Student: The target is a PqqD family protein from Ignavibacteria: MNRLNKLAVNSEGFIFDPTTGDSYTVNPTGLFIINSLREGKEIDQIAEELSKEFEETPEEISSDISDFITHLNTYNIY

The starting antibody Fv, with heavy (HC) and light (LC) chains each numbered sequentially, is: VH: EVQLVESGGGVVQPGRSLRLSCAASGFRFRLYDMHWVRQAPGRGLEWVAVIYNLGGGTHYVDSVKGRFTISRDNSKNTLYLQMNSLRAEDTAVYFCASGTLFGFRGIPYWGQGTLVTVSS VL: DIQMTQSPSSLSASVGDRVTITCRASQSIYKVLNWYQQKPGKAPNLLIFAAYNLQSGVPSRFSGSGSGTEFTLTISSLQPEDFAAYYCLQDFNYPWTFGQGTRLEIK

Predicted starting complex, target first:
Amino acid sequence: MNRLNKLAVNSEGFIFDPTTGDSYTVNPTGLFIINSLREGKEIDQIAEELSKEFEETPEEISSDISDFITHLNTYNIY
Amino acid sequence: EVQLVESGGGVVQPGRSLRLSCAASGFRFRLYDMHWVRQAPGRGLEWVAVIYNLGGGTHYVDSVKGRFTISRDNSKNTLYLQMNSLRAEDTAVYFCASGTLFGFRGIPYWGQGTLVTVSS
Amino acid sequence: DIQMTQSPSSLSASVGDRVTITCRASQSIYKVLNWYQQKPGKAPNLLIFAAYNLQSGVPSRFSGSGSGTEFTLTISSLQPEDFAAYYCLQDFNYPWTFGQGTRLEIK
Repeated sequence: MNRLNKLAVNSEGFIFDPTTGDSYTVNPTGLFIINSLREGKEIDQIAEELSKEFEETPEEISSDISDFITHLNTYNIY
Repeated sequence: EVQLVESGGGVVQPGRSLRLSCAASGFRFRLYDMHWVRQAPGRGLEWVAVIYNLGGGTHYVDSVKGRFTISRDNSKNTLYLQMNSLRAEDTAVYFCASGTLFGFRGIPYWGQGTLVTVSS
Repeated sequence: DIQMTQSPSSLSASVGDRVTITCRASQSIYKVLNWYQQKPGKAPNLLIFAAYNLQSGVPSRFSGSGSGTEFTLTISSLQPEDFAAYYCLQDFNYPWTFGQGTRLEIK
């Protein structure tokens, strides 16, 4: 089960966790990653999509997404 | 190690222009939102502008809209602030600052600032 | 625009004291608020993000609380290095806005 599905996420990057009452903001790229994860996409799939926009290797982007997810896990969002 | 080094500050007369630069190193610059924050002498902090990582949205504080332009050159790891029609109230130390990876949580990384003085 | 009001504007305290600084938002910003410390001639340093989360490397004597419109920064036992200016920042809506600051001075 994707834990992110319980979040309230708006199109401007505001994120509310109704289970904790916590709130966060992300930019459009962070919003894209969170929504892709909520849709069930794998990290490698998301990294491939983003590598075209950033002109970075999918391997490097995948590492960056993993770091982002580690931050989400620290706050029990993911 | 993240480093942000501002340059281009100086003394200018009202109505003139100045361009600030910020050289970034120690992180993958193109993945981070970049900000300018200013502090008038003896005063508090004022957020000025942001430019998003790739795909480039911008926002400005109202007092600088139409006069200041934030921009970035990701190939040179450099952030810019073009300041036109300068006014005395623009006198401040200008800090270059970086958001987090993918814009999550605040502005953790800051340069040491460059002083802009606008006076007759 | 969201106005952020800090109190007090200045505060004198002794090493070992417990200090509380308050920040009030002109509208609800949920928990989307950060705290910064700034020493003279230096750039600000992030202490707290999302109202209560301690930034990496920040001593545990710093804590944050609040939601909606009222927020506090607490230093449980002041150390000599804590005498500085403190600012809250809302990053809920653009333009982002800082509180006016609180100068914490040695008594």

Tutor: All structures and binding outcomes here are predictions, with no affinity measurements behind them.

Student: The first candidate is HC Arg30Ser. What does the arginine touch?

Tutor: In CDR-H1, it forms salt bridges with target Glu55 and Glu56 and contacts target Phe54. The swap is predicted to destabilize the complex. Serine only hydrogen-bonds to Glu56, probably lacking the reach and charge this acidic loop favors.

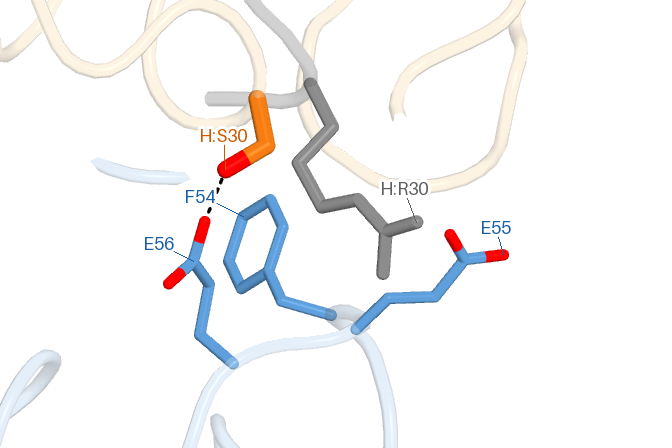
HC Arg30Ser by target Phe54, Glu55 and Glu56, with the old side chain gray, the new orange and the target blue. Here and below, any dashes link polar atoms that lie close in one sampled model; the description keeps to bonds found in a majority of the models.

Student: What about HC Phe102Trp + HC Gly103Arg + LC Tyr30Ser?

Tutor: In CDR-H3, Phe102 nestles among target Thr29, Ile33, Phe54, Asp64, Ile65 and Phe68, while Gly103 skims target residues 25–27. LC Tyr30 meets target Phe14. This is expected to hurt badly. The pose shifts, Trp102 moves to target Tyr24, Val26, Phe68 and Leu72, and Ser30 loses Phe14. The bulkier loop may no longer fit.

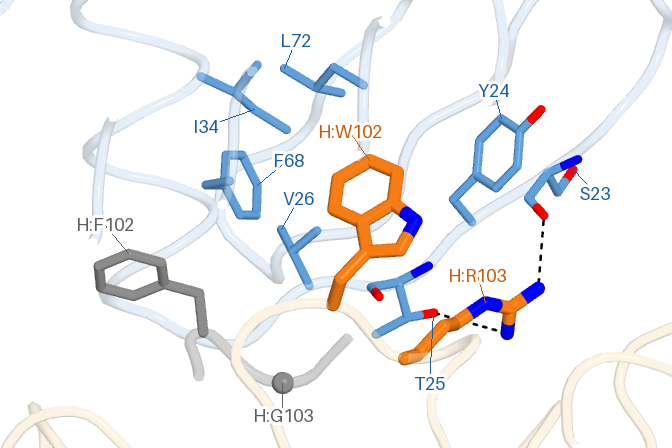
HC Phe102Trp + HC Gly103Arg near target Tyr24, Thr25, Val26 and Phe68, with the old binder overlaid on the new pose.

Student: And HC Asn53Ser + HC Phe104Leu + LC Asp91Asn?

Tutor: Asn53 hydrogen-bonds to target Asn27 and Thr29, Phe104 covers target Tyr24, Val26, Phe68 and Leu72, and Asp91's backbone bonds to target Thr25. Predicted stability is about unchanged. Those bonds disappear and Leu104 keeps only Val26, but new contacts from HC Leu54 and Leu101 may compensate.

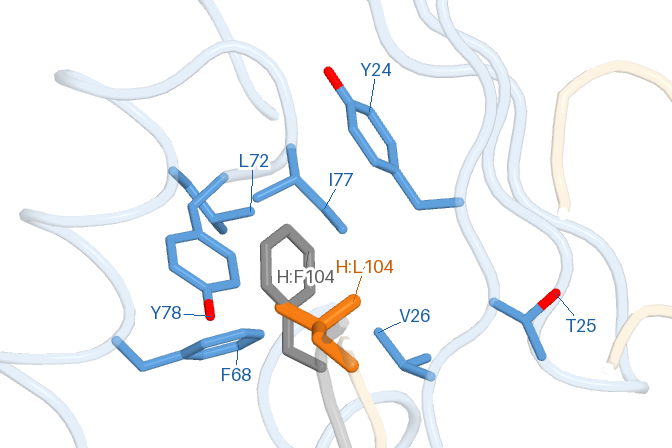
HC Phe104Leu near target Tyr24, Val26, Phe68 and Leu72.

Student: How does HC Leu54Tyr fare?

Tutor: This CDR-H2 leucine rests against target Glu53 and Phe54. Little change is expected. Tyrosine keeps both and hydrogen-bonds to Glu53, perhaps too near solvent to gain much.

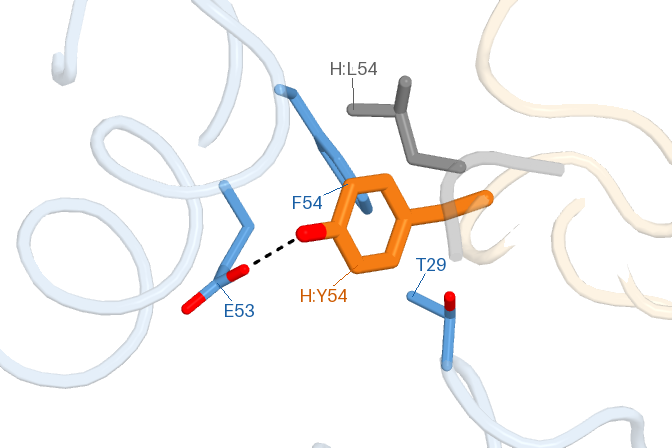
HC Leu54Tyr beside target Glu53 and Phe54.

Student: Suppose we take HC Arg30Glu.

Tutor: The reference, our best design so far, is still the start, with Arg30 pairing with target Glu55 and Glu56. The swap is expected to hurt. Glutamate reaches Glu55's backbone but brings negative charge near both acids, so repulsion is likely.

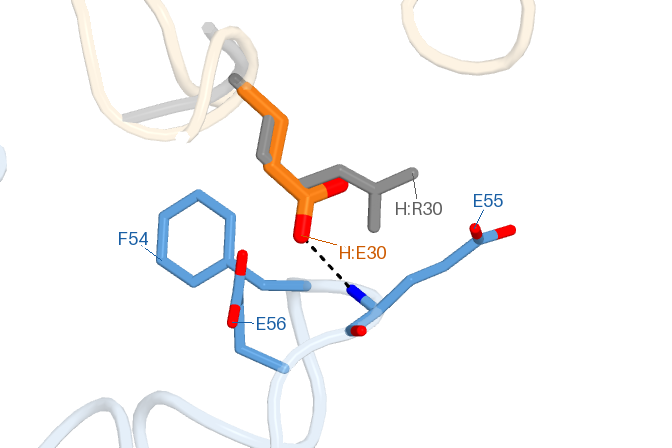
HC Arg30Glu facing target Phe54, Glu55 and Glu56.

Student: Next is HC Tyr52Phe + LC Tyr52His.

Tutor: The HC tyrosine lies against target Pro28; the LC one hydrogen-bonds to target Asp22. The pair is predicted to be neutral. Phenylalanine preserves the packing and histidine the bond, so neither hydroxyl seems essential.

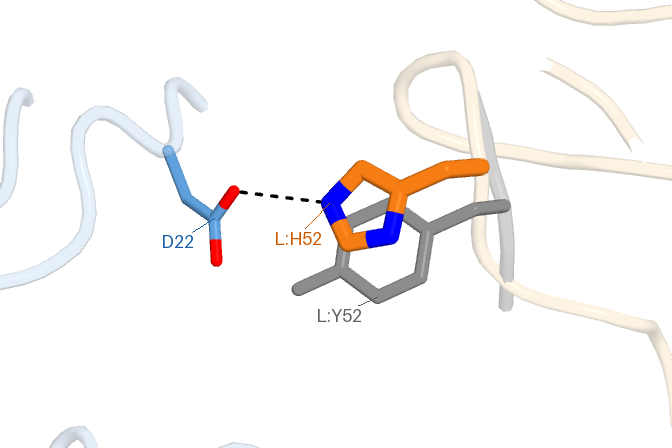
LC Tyr52His next to target Asp22.

Student: What happens with LC Tyr30Lys?

Tutor: The CDR-L1 tyrosine leans on target Phe14. Lysine is predicted to destabilize the complex. It still touches Phe14, but neighboring LC Lys31 loses its bonds to target Asp22 and Ser23. The ring may help position this loop.

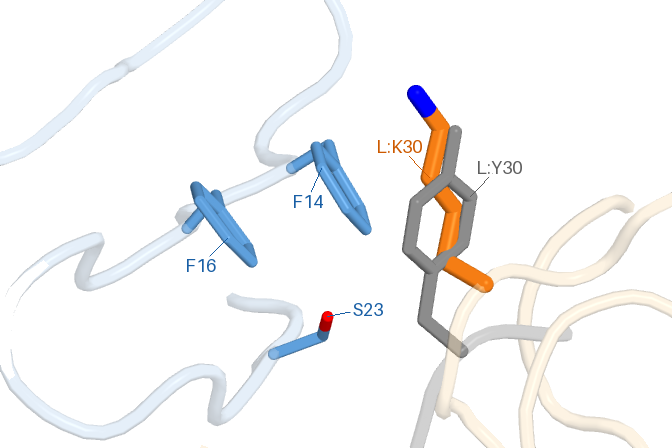
LC Tyr30Lys near target Phe14, Phe16 and Ser23.

Student: And LC Asn53Arg?

Tutor: This CDR-L2 asparagine contacts only target Tyr75. The swap is predicted to stabilize the complex and enters the reference. Arginine keeps that contact, adds a salt bridge to target Asp22, and hydrogen-bonds to target Tyr24 and Tyr75's backbone. Its length and charge probably let it span these sites.

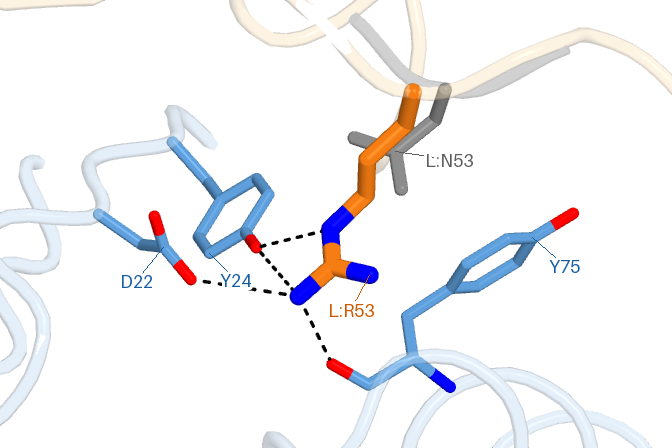
LC Asn53Arg among target Asp22, Tyr24 and Tyr75.

Student: What does HC Leu31Phe do?

Tutor: In the reference, Leu31 touches target Phe54 and Asp64. Expect little difference. The ring keeps only Asp64, while HC Leu101 gains target Asp67 and Phe68, possibly offsetting the loss.

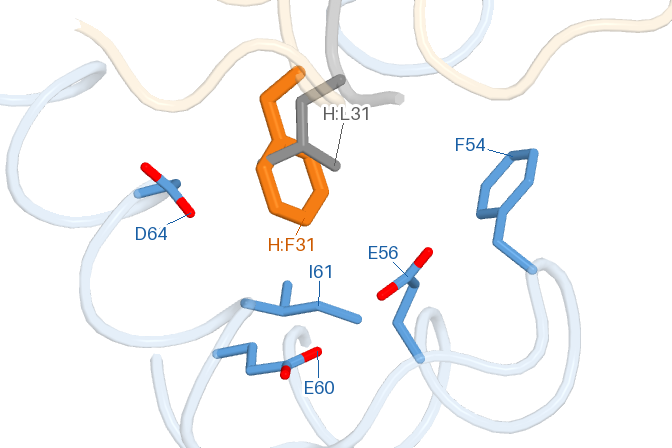
HC Leu31Phe near target Phe54 and Asp64.

Student: Consider HC Arg30His + LC Arg53Thr.

Tutor: Arg30 pairs with target Glu56, and Arg53 links target Asp22, Tyr24 and Tyr75. Together the swaps are expected to hurt. Histidine hydrogen-bonds to Glu56 and threonine touches Tyr75, but both salt bridges vanish; either loss could be responsible.

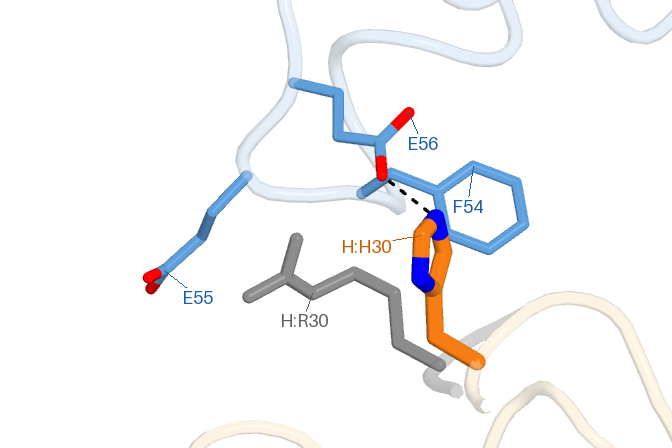
HC Arg30His beside target Phe54, Glu55 and Glu56.

Student: How about HC Leu31Val + HC Asn53Asp?

Tutor: Leu31 contacts target Phe54 and Asp64; Asn53 bonds to target Asn27 and Thr29. The pair is expected to help, and both swaps carry forward. Those contacts persist, and Asp53 also meets Phe54. A carboxylate may accept the hydrogen bonds more strongly, though neither swap is isolated here.

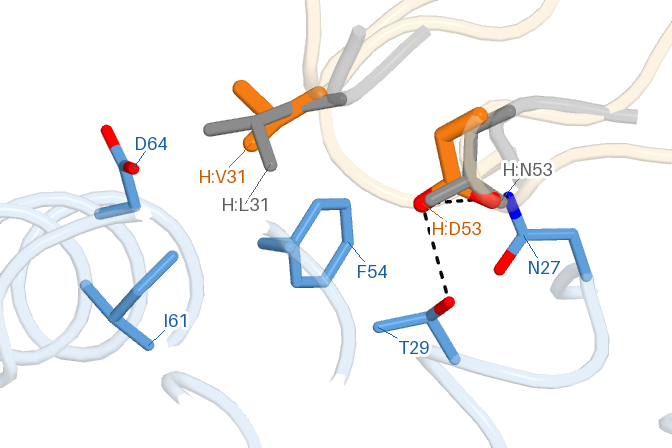
HC Leu31Val + HC Asn53Asp near target Asn27, Thr29, Phe54 and Asp64.

Student: Then HC Leu54Ala + HC Leu101Pro?

Tutor: Leu54 meets target Glu53 and Phe54, and Leu101 lies along target Asp64, Asp67 and Phe68. Predicted stability holds about level. Alanine retains Phe54 and proline merely grazes Phe68, suggesting the lost contacts contribute little.

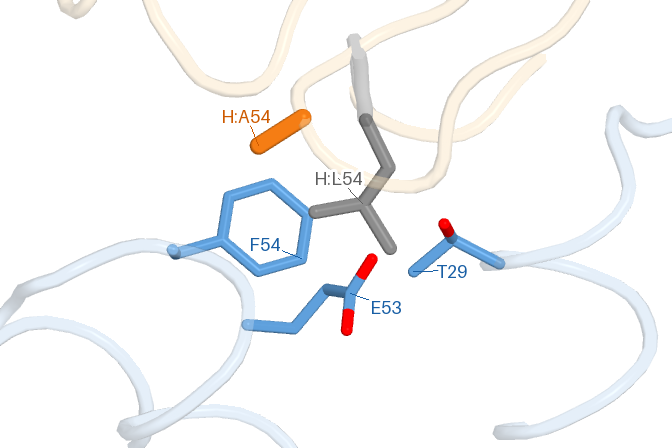
HC Leu54Ala by target Glu53 and Phe54.

Student: What of HC Val31Leu + HC Phe104Leu + HC Arg105Pro?

Tutor: Val31 touches target Phe54 and Asp64. Phe104 fills a hydrophobic patch including target Tyr24, Val26, Phe68, Leu72 and Tyr75, while Arg105 now hardly reaches the target. This candidate is predicted to stabilize the complex and becomes the reference. Leu31 keeps valine's partners, Leu104 meets target Phe68 and His71, and Pro105 settles against Tyr24 and Tyr75. Proline may stiffen the loop while covering surface that leucine vacates, but the credit cannot be divided.

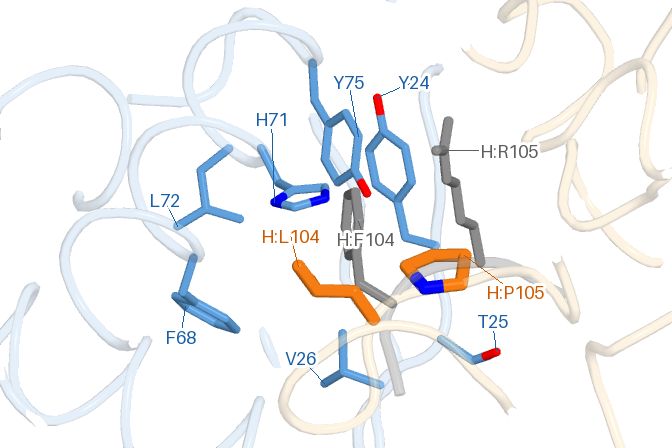
HC Phe104Leu + HC Arg105Pro near target Tyr24, Phe68, His71 and Tyr75.

Student: Take HC Leu101Ser + LC Val32Ala + LC Phe49Trp.

Tutor: Leu101 contacts target Asp67 and Phe68, Val32 lies on target Ser23, Tyr24 and Thr25, and framework Phe49 meets target Tyr75. These swaps are predicted to destabilize the complex greatly. Tryptophan keeps Tyr75, serine only brushes Phe68, and alanine loses steady contact. Since proline was tolerated at 101, losing valine is a plausible cause, though tryptophan's bulk or serine's polarity could matter.

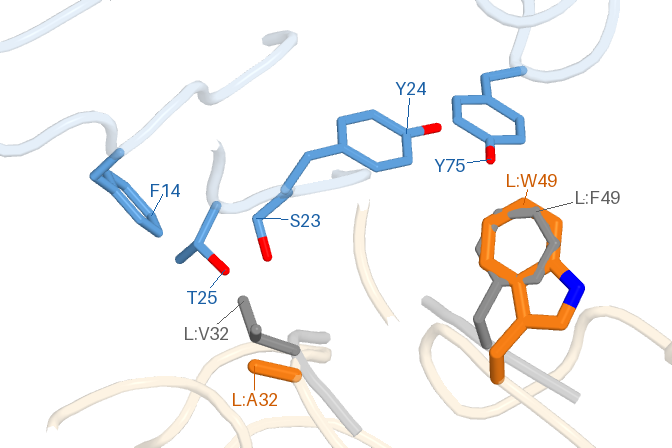
LC Val32Ala + LC Phe49Trp near target Ser23, Tyr24, Thr25 and Tyr75.

Student: And HC Leu31Ile?

Tutor: Leucine again sits against target Phe54 and Asp64. The swap is expected to neither help nor hurt. Isoleucine, similarly sized and nonpolar, keeps both.

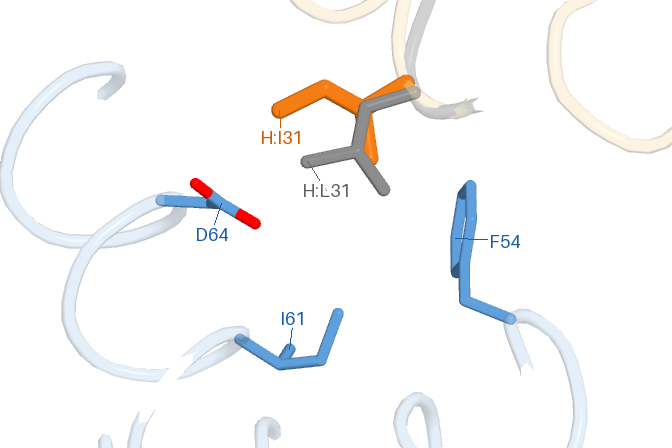
HC Leu31Ile beside target Phe54, Ile61 and Asp64.

Student: What follows from LC Arg53Ser?

Tutor: Arginine bonds to target Asp22, Tyr24 and the backbones of Thr74 and Tyr75. Replacing it is predicted to destabilize the complex. Serine makes no lasting contact, apparently too short to bridge the gap.

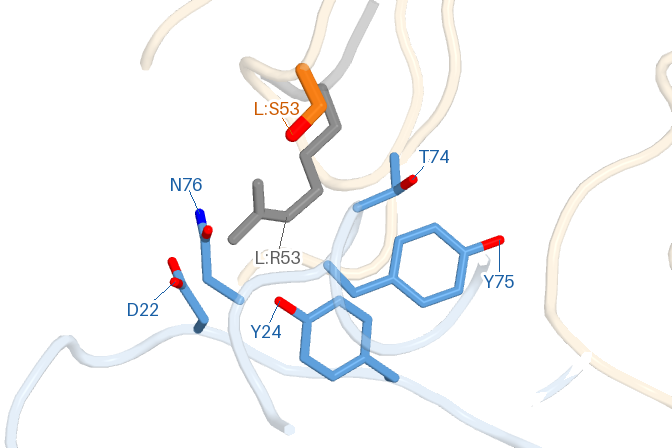
LC Arg53Ser near target Asp22, Tyr24, Thr74 and Tyr75.

Student: How does HC Arg30Lys + HC Leu31Val + HC Leu104Gln compare?

Tutor: Arg30 engages target Phe54 and Glu56, Leu31 target Phe54 and Asp64, and Leu104 target Phe68 and His71. The combination is expected to hurt. Lysine keeps the salt bridge but loses Phe54, valine keeps leucine's partners, and glutamine adds a hydrogen bond to His71. Lost arginine contacts or polarity beside Phe68 could explain it.

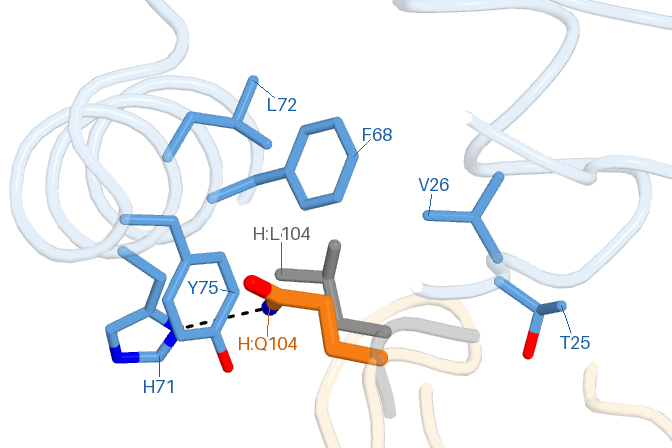
HC Leu104Gln beside target Phe68 and His71.

Student: And HC Asp53Ser?

Tutor: Aspartate hydrogen-bonds to target Asn27 and Thr29 and touches target Phe54. This swap is predicted to destabilize the complex. Serine scarcely reaches them, so the lost bonds probably matter, although accompanying swaps may have masked this in the earlier serine candidate.

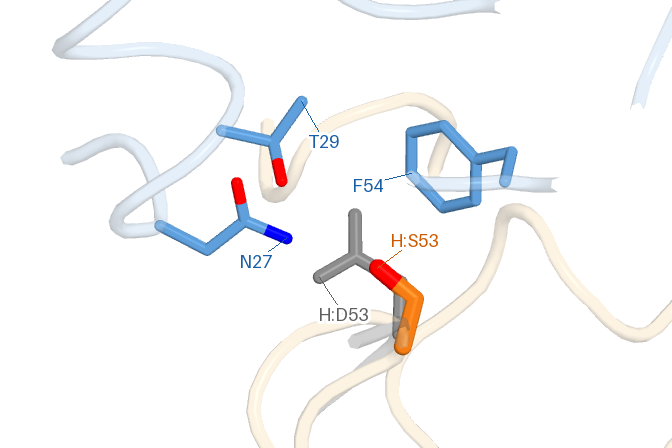
HC Asp53Ser near target Asn27, Thr29 and Phe54.

Student: Which design comes out best overall?

Tutor: The one with HC Asn53Asp + HC Phe104Leu + HC Arg105Pro + LC Asn53Arg. It is predicted to stabilize the complex far more than the start, with a confidently modelled interface: VH: EVQLVESGGGVVQPGRSLRLSCAASGFRFRLYDMHWVRQAPGRGLEWVAVIYDLGGGTHYVDSVKGRFTISRDNSKNTLYLQMNSLRAEDTAVYFCASGTLFGLPGIPYWGQGTLVTVSS VL: DIQMTQSPSSLSASVGDRVTITCRASQSIYKVLNWYQQKPGKAPNLLIFAAYRLQSGVPSRFSGSGSGTEFTLTISSLQPEDFAAYYCLQDFNYPWTFGQGTRLEIK

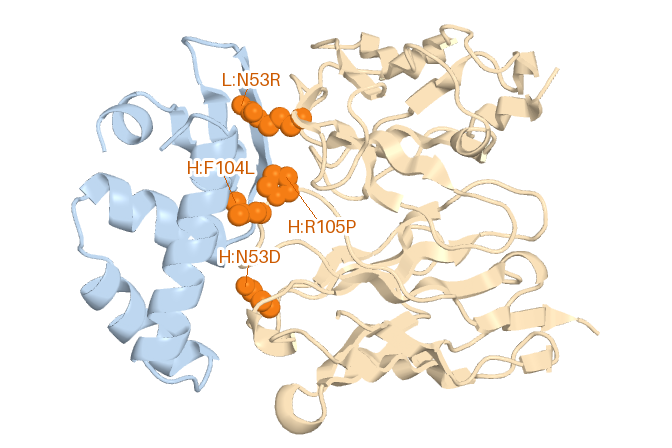
The whole final complex, target pale blue and binder pale orange, with side chains changed from the start as orange spheres.

Student: So what does this target want from a binder?

Tutor: The predictions favor arginine at HC 30 for the target's acidic loop and at LC 53 for target Asp22, Tyr24 and Tyr75, with aspartate at HC 53 for target Asn27 and Thr29. Nonpolar packing comes from HC Phe102 between the target's helices, HC Leu104 with Pro105 on its aromatic patch, and LC Tyr30 and Val32 on its strands, though most of these were changed only in combination. HC 31 and 54 tolerate variety. The predictions argue against shortening either arginine, placing negative charge at HC 30 or lysine at LC 30, and, less certainly, enlarging HC 102 and 103 or shrinking LC 32.